The target is UPF0738 protein BCE_1319 from Bacillus cereus.

Target sequence: MQNKIQVKSVEKRENALIFCAENSEIEVKELSARNHVLVDSDNLSFLYILENESSFIYVSIPHTCWEAMHEAMNNDVVMFVRVNDIEMELEGLKEEVEYLVENIEGNANYGEELVTAVEKVFL

Starting antibody Fv, numbered sequentially along each chain: VH: QITLKESGPTLVKPTQTLTLTCTVSGFSLTSYNVHWIRQPPGKALEWLGVIERNGNTYYNAAFMSRLTITKDNSKNQVVLTMNNMDPVDTATYYCARTDGYGFALAYWGQGTLVTVSS VL: DIQMTQSPSSLSASVGDRVTITCKASQDILYFLAWYQQKPGKAPKLLIYDASKRYTGVPDRFSGSGYGTDFTFTISSLQPEDIATYFCQQSIIYPLTFGQGTKLEIK

A model of the two together, with the target as the first chain:
């Protein structure tokens, strides 16, 4: 089952950061934010959870986007994902990533590669 | 050393309210989420709910009408309150914490058996 | 809610055998699946997280694999101390849900 929305790039606007995702056959209009983020250690990514009544969809934010994300977090810039020309606010993303960074720092269960990548960007 | 320990009554009569306390050590309740899980004898684990670091709570829909989870960050205590106990609620009750990595539960208390009987 | 279905419900094997337990999720959970060992009268112990990663201190005879909806837990060479019930759990979303368990016995 492929319920993953892959972010490929970022677009900076005046007071917003847009995570630009690949086009997808996933029906985006009925999705809502769940305000939870998971770590995908194997792909060095954060996964933001979206849902509708029947399923969960995962927005993959790869480490290549993390510097822009960290800057947006530090400046309280609102963050969105765009897929199929639809933009959706990623509510709570800042708070969830801050929590994850605190838990990843120095934690061997995340694996050396992920820990290093996180520490390089977020400190 | 990270520890969690459940305490409270081991015998409760039907219709009474159960109050269990999870006392934690080795971490701050402002930094980690604490979950409650139960296991009826010989049966599967059932997730009851969570109180998150920021105070938000989420409950299993099957129990949410009679379940409350609260905490006191300064006392390192998380409290489960479950109203209107019934013999089917007889179970071992656990509190548990993630290792900050998704929702896998890395740290568990020893559990406390609560028997609901006349 | 995501239903987790485990197979088999019980299993008897000899010391040294390879043991395989499966878990199926009712919807795609990527690899956010955990495996627990529970001995009688004890709390569950986390063995595997993210489908395939061993938690700290877990012997390497325990392994896991899978992605999406189908997951496998393997004990490569069964030891006497491995008598326990084993559970899977999806670790992606609330409510957290568990498989019904597999009781493992030594014959």
């Amino acid at each position: 089952m492929q319920n993953k929305i892959q972010v490929k790039s970022v677009e900076k606007r005046e007071n917003a950061l847009i995570f630009c995702a690949e086009n997808s056959e996933i029906e985006v209009k009925e999705l809502s934010a769940r305000n939870h983020v998971l770590v995908d250690s194997d792909n060095l990514s954060f996964l933001y959870i979206l849902e509708n009544e029947s399923s969960f969809i995962y927005v993959s934010i790869p480490h290549t986007c993390w510097e822009a994300m960290h800057e947006a977090m530090n400046n309280d810039v609102v963050m969105f994902v765009r897929v199929n020309d639809i933009e959706m606010e990623l509510e709570g993303l800042k708070e969830e990533v801050e929590y994850l960074v605190e838990n990843i720092e120095g934690n061997a269960n995340y694996g050396e590669e992920l820990v290093t990548a996180v520490e390089k960007v977020f400190l | 050393q990270i520890t969690l320990k459940e305490s409270g009554p081991t015998l409760v009569k039907p219709t009474q309210t159960l109050t269990l306390t999870c006392t934690v050590s080795g971490f701050s309740l402002t930094s980690y989420n604490v979950h409650w899980i139960r296991q009826p004898p010989g049966k599967a684990l059932e997730w009851l709910g969570v109180i998150e670091r920021n105070g938000n709570t989420y409950y299993n829909a099957a129990f949410m009408s009679r379940l409350t989870i609260t905490k006191d960050n300064s006392k390192n205590q998380v409290v489960l309150t479950m109203n209107n106990m019934d013999p089917v609620d007889t179970a071992t009750y656990y509190c548990a914490r993630t290792d900050g990595y998704g929702f896998a539960l890395a740290y568990w208390g020893q559990g406390t058996l609560v028997t609901v009987s006349s | 809610d995501i239903q987790m279905t485990q197979s088999p419900s019980s299993l008897s094997a000899s010391v040294g055998d390879r043991v395989t337990i499966t878990c199926k999720a009712s919807q795609d959970i990527l690899y956010f699946l955990a495996w627990y060992q529970q001995k009688p009268g004890k709390a569950p112990k986390l063995l595997i997280y993210d489908a395939s990663k061993r938690y700290t201190g877990v012997p390497d005879r325990f392994s896991g694999s899978g992605y999406g909806t189908d997951f496998t837990f393997t004990i490569s060479s069964l030891q006497p101390e491995d008598i326990a019930t084993y559970f899977c759990q999806q670790s992606i979303i609330y409510p957290l849900t568990f498989g019904q368990g597999t009781k493992l016995e030594i014959k």

All structures and binding outcomes described here are computed rather than measured.

## Trial 1: light 29

The starting design is the first template. It receives phenylalanine in place of light Ile29, a CDR-L1 residue that only grazes target Tyr58.

The change is predicted to be harmful and is dropped. Phenylalanine engages Tyr58 no better, and light Gln27, Tyr31 and Phe32 lose their packing against target Phe56, Asp42 and Val39, respectively. The larger ring probably disturbs the surrounding loop.

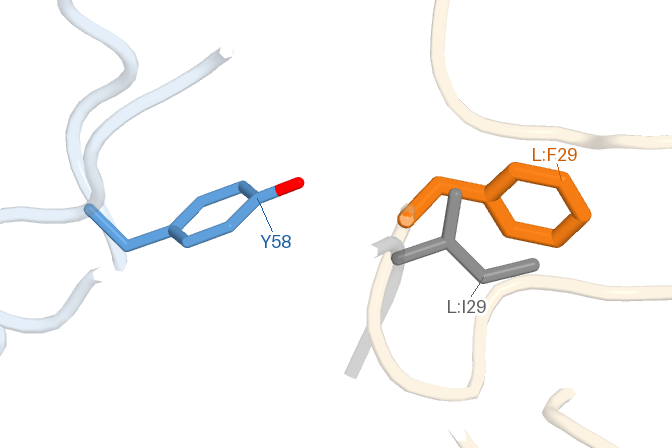
Phenylalanine (orange) in place of light Ile29 (gray), with target Tyr58 (blue). These views use one predicted model apiece and draw its polar contacts as dashes; the text counts only contacts that most of the models share.

## Trial 2: light 55

This trial puts histidine in place of light Tyr55, which brushes target Asn109 from CDR-L2.

The change is predicted to be harmless, but the template keeps tyrosine. Histidine has no lasting target contact, while heavy Tyr58 picks up packing against target His36. The marginal contact with Asn109 seems to matter little.

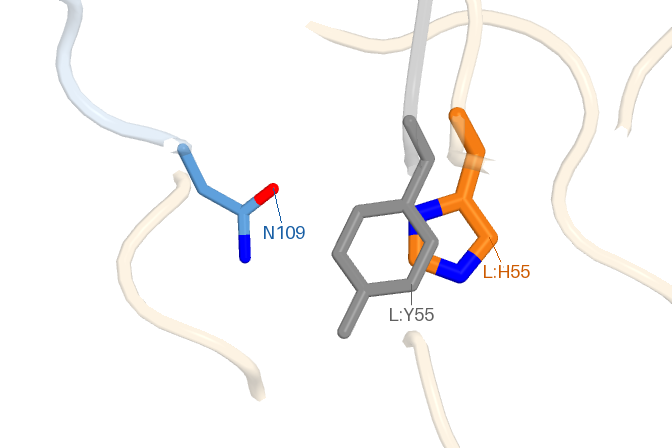
Histidine in place of light Tyr55, with target Asn109.

## Trial 3: heavy 32 and light 92

Histidine goes in place of heavy Tyr32 (CDR-H1), and leucine in place of light Ile92 (CDR-L3). The tyrosine just reaches target Asn103, and the isoleucine rests against target Leu38 and Tyr58.

By the model, this variant is less likely to bind, and neither change is kept. Histidine skims target Tyr99 and Asn103. Leucine holds Leu38 but loses Tyr58, and light Tyr31 stops packing against target Asp42. Poorer light-chain packing may be responsible, though this trial cannot separate the changes.

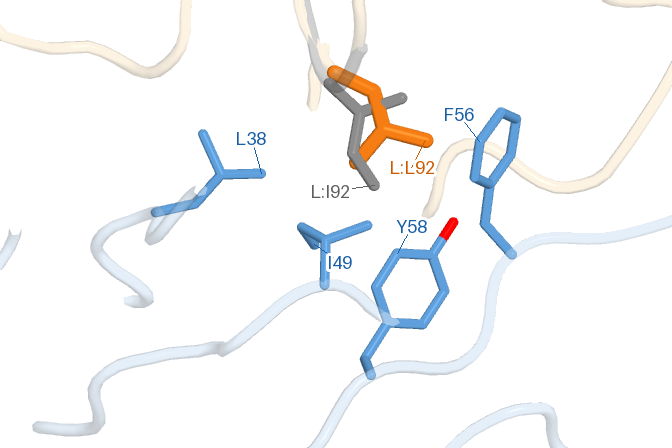
Leucine in place of light Ile92, with target Leu38, Ile49, Phe56 and Tyr58.

## Trial 4: light 28 and 94

The changes are glutamate in place of light Asp28 (CDR-L1) and histidine in place of light Tyr94 (CDR-L3). The old residues hydrogen-bond through their backbones to target Tyr58 and Arg34, respectively, and Tyr94 also lies against target His36.

The pair is predicted to be harmless, and the template stands. Glutamate loses the Tyr58 bond and only grazes target Met1 and Phe56. Histidine trades the His36 packing for added hydrogen bonding to Arg34, while light Ile92 shifts from target Tyr58 to Phe56. Gains and losses may cancel.

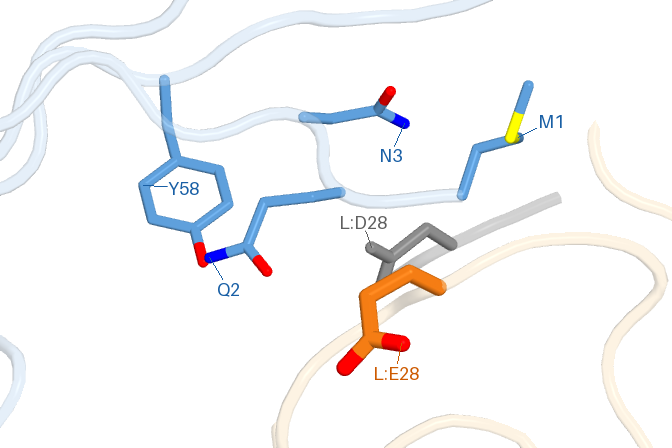
Glutamate in place of light Asp28, with target Met1, Gln2, Asn3 and Tyr58.

## Trial 5: heavy 53 and 101

This trial combines leucine in place of heavy Arg53 (CDR-H2) with tryptophan in place of heavy Tyr101 (CDR-H3). The arginine hydrogen-bonds to the backbone of target Glu95 and leans on target Tyr99. The tyrosine's backbone bonds to target Tyr110.

The model makes this variant far less likely to bind, and it is discarded. It cannot be placed reliably on the target, so its contacts are unknown. Loss of arginine's polar side chain and crowding by tryptophan are both possible causes.

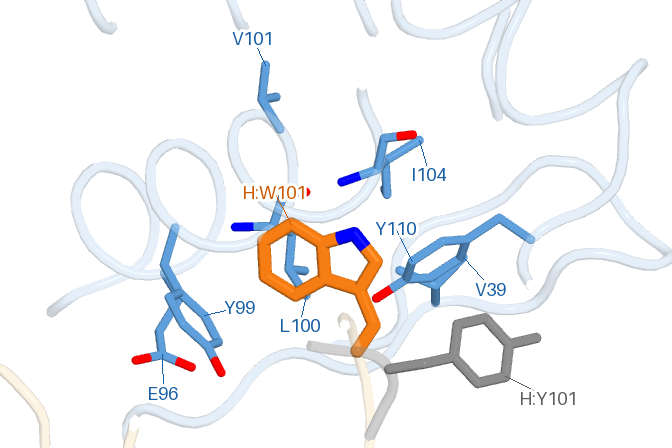
Tryptophan in place of heavy Tyr101, overlaid on the template's pose, with target Val39, Tyr99, Leu100, Ile104 and Tyr110.

## Trial 6: heavy 32

Serine goes in place of heavy Tyr32, whose contact with target Asn103 is faint.

The variant is about as likely to bind, by the model, and is not adopted. Serine makes no stable contact. Elsewhere, heavy Tyr58 meets target His36, heavy Tyr101 hydrogen-bonds to target Asn107, and light Ile92 reaches target Phe56. The ring at heavy 32 appears dispensable.

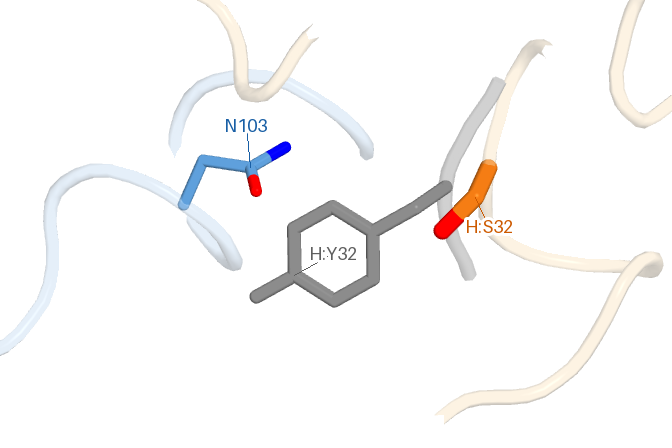
Serine in place of heavy Tyr32, with target Asn103.

## Trial 7: heavy 100 and light 55

Valine in place of heavy Gly100 (CDR-H3) accompanies phenylalanine in place of light Tyr55. The glycine's backbone hydrogen-bonds to target Tyr110, and the tyrosine brushes target Asn109.

Together they are predicted to be harmful, so both are dropped. Valine keeps the backbone bond and adds packing against Asn109 and Tyr110, while phenylalanine still brushes Asn109. These contacts do not explain the result; the loop may need glycine's backbone freedom.

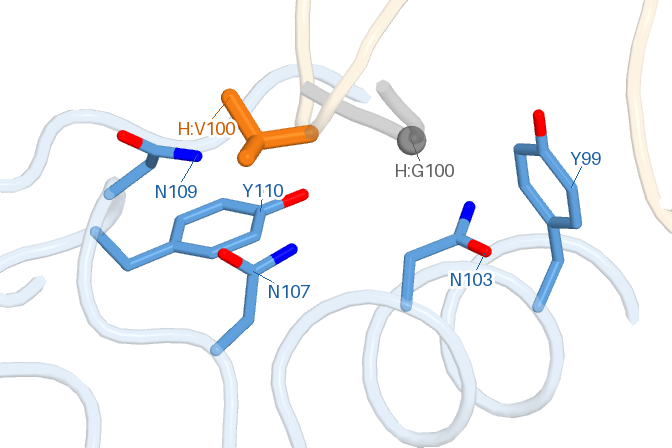
Valine in place of heavy Gly100, with target Tyr99, Asn103, Asn107, Asn109 and Tyr110.

## Trial 8: light 92

Leucine in place of light Ile92 is now tried alone. The isoleucine sits against target Leu38 and Tyr58.

The change is predicted to be harmful, and isoleucine stays. Leucine touches the same residues, so the cause may be subtler: isoleucine branches at its beta carbon, next to the backbone, which may suit this loop better. This change could also account for the result of trial 3.

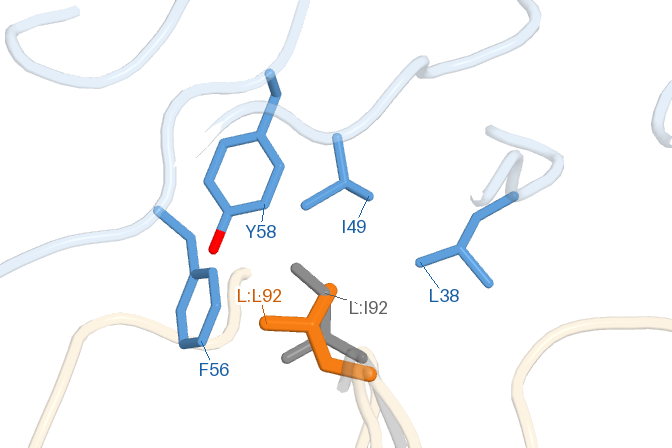
Leucine in place of light Ile92, with target Leu38, Ile49, Phe56 and Tyr58.

## Trial 9: heavy 101

This trial puts leucine in place of heavy Tyr101, whose backbone hydrogen-bonds to target Tyr110.

The change is predicted to be helpful and enters the template. Leucine gives up that bond and packs against target Asn109, while heavy Tyr58 gains contact with target His36. A smaller aliphatic side chain may fit this target loop more comfortably than a ring.

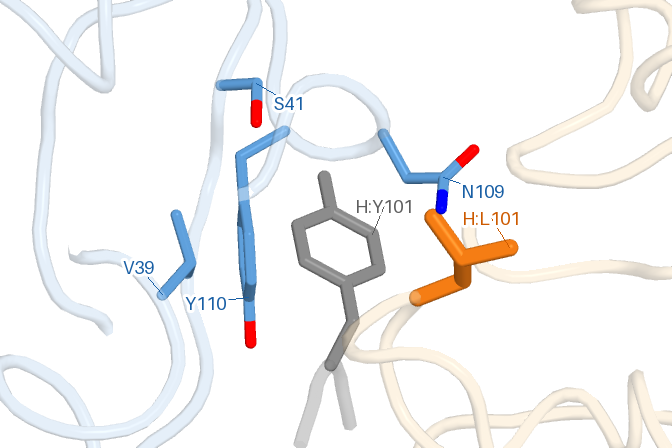
Leucine in place of heavy Tyr101, with target Val39, Ser41, Asn109 and Tyr110.

## Trial 10: heavy 101 and light 53

Histidine goes in place of heavy Leu101, and serine in place of light Lys53 (CDR-L2). The leucine rests on target Asn109, and the lysine forms a salt bridge with target Asp42.

Binding is less likely, by the model, and the template is unchanged. Histidine bonds to the Asn109 backbone and lies against target Tyr110, but serine finds no steady partner. Heavy Arg53 loses a salt bridge to target Glu96, and target His36 loses heavy Tyr58 and light Tyr94 while gaining heavy Phe103. Lost charge pairing is a plausible cause, though neither change is isolated.

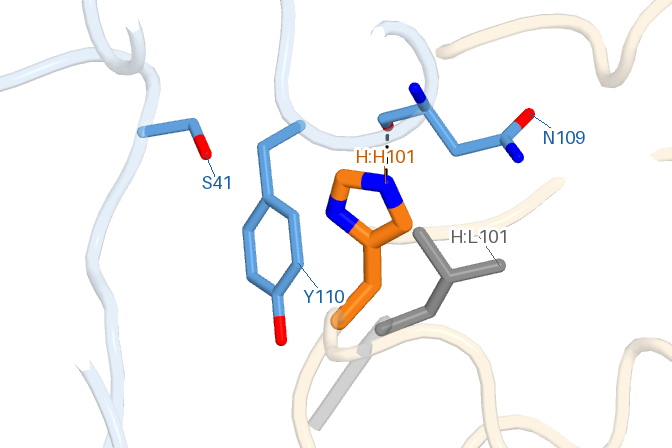
Histidine in place of heavy Leu101, with target Ser41, Asn109 and Tyr110.

## Trial 11: light 30 and 32

CDR-L1 receives aspartate in place of light Leu30 and proline in place of light Phe32. The leucine contacts target Tyr58, and the phenylalanine covers target Leu38, Val39 and Leu47.

This pair is predicted to be very harmful and is discarded. Aspartate still meets Tyr58, but proline reaches only Leu38. Heavy-chain contacts also rearrange, with heavy Asp99 losing its bond to target Asn109. Likely causes include uncovering the hydrophobic strand surface, placing a charge beside it, and constraining the loop with proline.

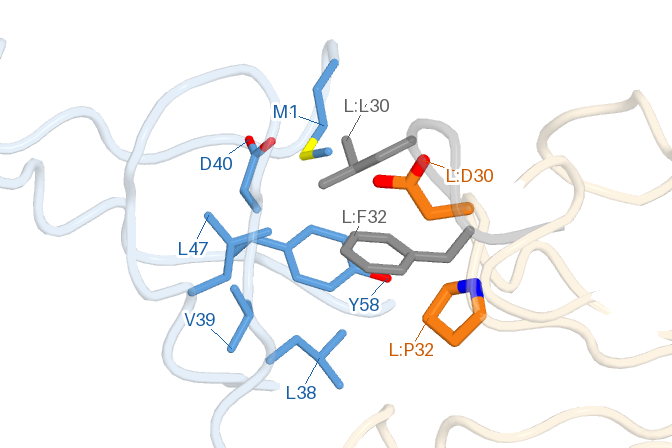
Proline in place of light Phe32 and aspartate in place of light Leu30, with target Leu38, Val39, Leu47 and Tyr58.

## Trial 12: light 92 and 93

Valine goes in place of both light Ile92 and light Ile93 in CDR-L3. The former touches target Leu38 and Tyr58, and the latter target Arg34, Ile49 and Phe56.

By the model, the variant is more likely to bind, and it becomes the template. The valines retain that packing, except against Arg34. Heavy Leu101, heavy Phe103 and light Tyr49 gain packing against target Tyr110, His36 and Asn109, respectively, though CDR-L1 loses some contact with target Asn3 and Asp42. Trimming bulk while keeping beta branching may let other loops settle closer.

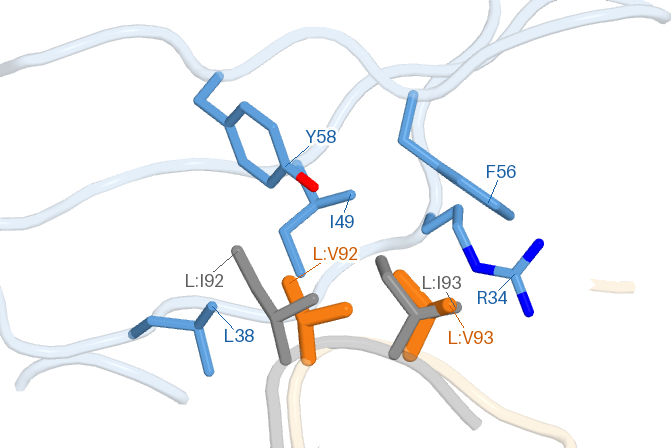
Valines in place of light Ile92 and Ile93, with target Arg34, Leu38, Ile49, Phe56 and Tyr58.

## Trial 13: light 31

The change is lysine in place of light Tyr31 (CDR-L1). The tyrosine lies against target Asp40 and Asp42 and hydrogen-bonds to Asp40 and the target Ser41 backbone.

Lysine is predicted to be harmless but is not carried forward. It still packs against Asp40 and forms salt bridges with both aspartates. On this acidic patch, charge pairing seems only to make up for the lost tyrosine contacts.

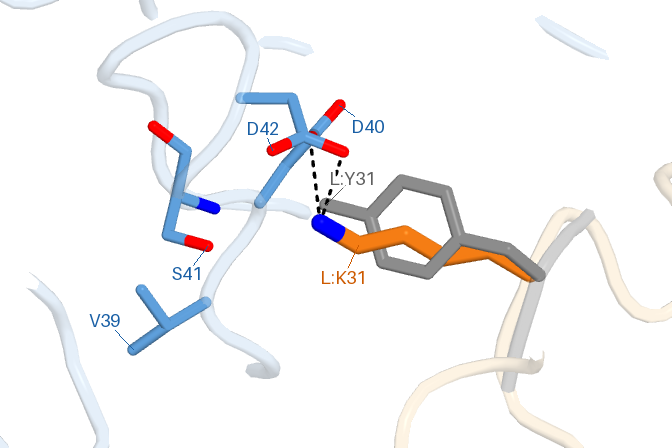
Lysine in place of light Tyr31, with target Val39, Asp40, Ser41 and Asp42.

## Trial 14: heavy 52 and light 30

Threonine in place of heavy Glu52 (CDR-H2) is paired with valine in place of light Leu30. The glutamate hydrogen-bonds to target His36, and the leucine leans on target Tyr58.

The combination is predicted to be very harmful, and neither change is kept. No dependable bound arrangement emerges. The shorter side chains may fail to reach their partners, but there are no contacts to confirm this or to single out either change.

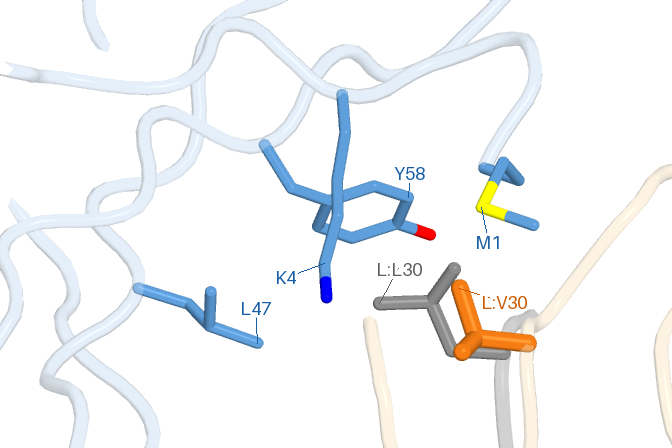
Valine in place of light Leu30, overlaid on the template's pose, with target Met1, Lys4, Leu47 and Tyr58.

## Trial 15: heavy 32

Lysine goes in place of heavy Tyr32, which in the current template packs against target Asn103.

The design is more likely to bind, by the model, so lysine joins the template. It hydrogen-bonds to Asn103. A long, flexible donor may achieve a bond that tyrosine, histidine and serine do not, although the latter two are tested on an earlier template.

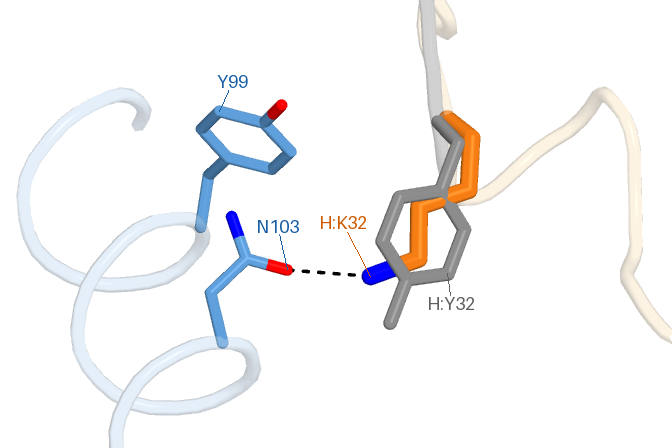
Lysine in place of heavy Tyr32, with target Tyr99 and Asn103.

## Trial 16: heavy 53 and light 31

This trial puts tyrosine in place of heavy Arg53 and phenylalanine in place of light Tyr31. On the target, the arginine bonds to the Glu95 backbone, pairs with Glu96 and leans on Tyr99. Light Tyr31 packs and hydrogen-bonds along target Asp40 to Asp42.

The pair is predicted to be helpful, and both changes are kept. Heavy Tyr53 preserves the backbone bond and Tyr99 contact, adds packing against Glu95, and replaces the Glu96 salt bridge with a hydrogen bond. Light Phe31 retains only the Asp40 packing, and light Phe32 loses target Val39. Heavy Ser31 and Lys32 gain contacts with target Asn103, as does light Thr56 with target Asn109. A closer fit along the helix may outweigh the losses, but neither change can be credited alone.

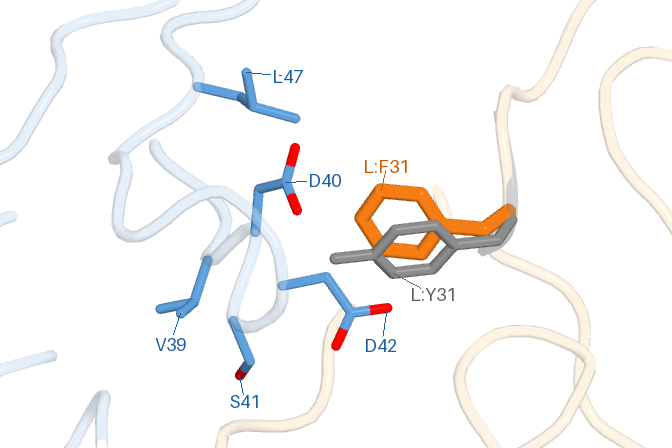
Phenylalanine in place of light Tyr31, with target Val39, Asp40, Ser41, Asp42 and Leu47.

## The resulting design

The trial 16 design is the best overall. By the model, it is far more likely to bind than the start, and its interface is predicted with confidence. It carries heavy Lys32, Tyr53 and Leu101, and light Phe31, Val92 and Val93.

Final sequence: VH: QITLKESGPTLVKPTQTLTLTCTVSGFSLTSKNVHWIRQPPGKALEWLGVIEYNGNTYYNAAFMSRLTITKDNSKNQVVLTMNNMDPVDTATYYCARTDGLGFALAYWGQGTLVTVSS VL: DIQMTQSPSSLSASVGDRVTITCKASQDILFFLAWYQQKPGKAPKLLIYDASKRYTGVPDRFSGSGYGTDFTFTISSLQPEDIATYFCQQSVVYPLTFGQGTKLEIK

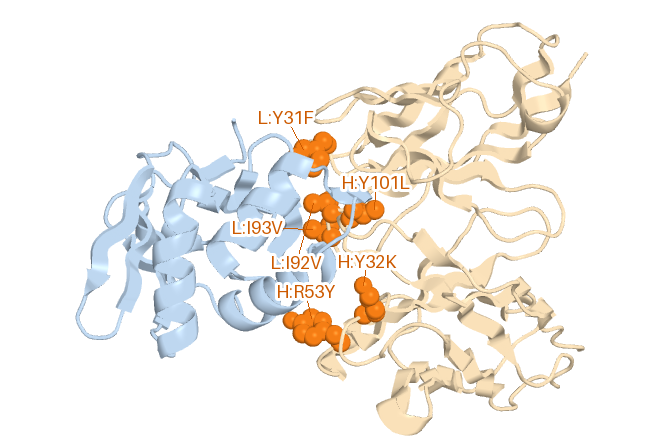
The final complex, with the target pale blue, the binder pale orange and the side chains that differ from the start as orange spheres.

## What the target wants from a binder

On the target's strands (Leu38, Leu47, Ile49, Phe56 and Tyr58), the predictions favor hydrophobic cover from light Leu30 and Phe32, with compact, beta-branched residues at light 92 and 93. Nearby, light Lys53 pairs with target Asp42, and light 31 accepts either a ring or lysine against target Asp40.

Along the target's helix, they favor a long hydrogen-bond donor at heavy 32 for Asn103, and a residue at heavy 53 that both packs and hydrogen-bonds around Glu95, Glu96 and Tyr99. Heavy Gly100 and an aliphatic heavy Leu101 suit target Asn109 and Tyr110, while heavy Glu52 gives target His36 a polar partner.

The predictions disfavor phenylalanine at light 29 and leucine at light 92. The largest predicted losses come from pairs whose members are not tested separately: heavy Leu53 with heavy Trp101, light Asp30 with light Pro32, and heavy Thr52 with light Val30.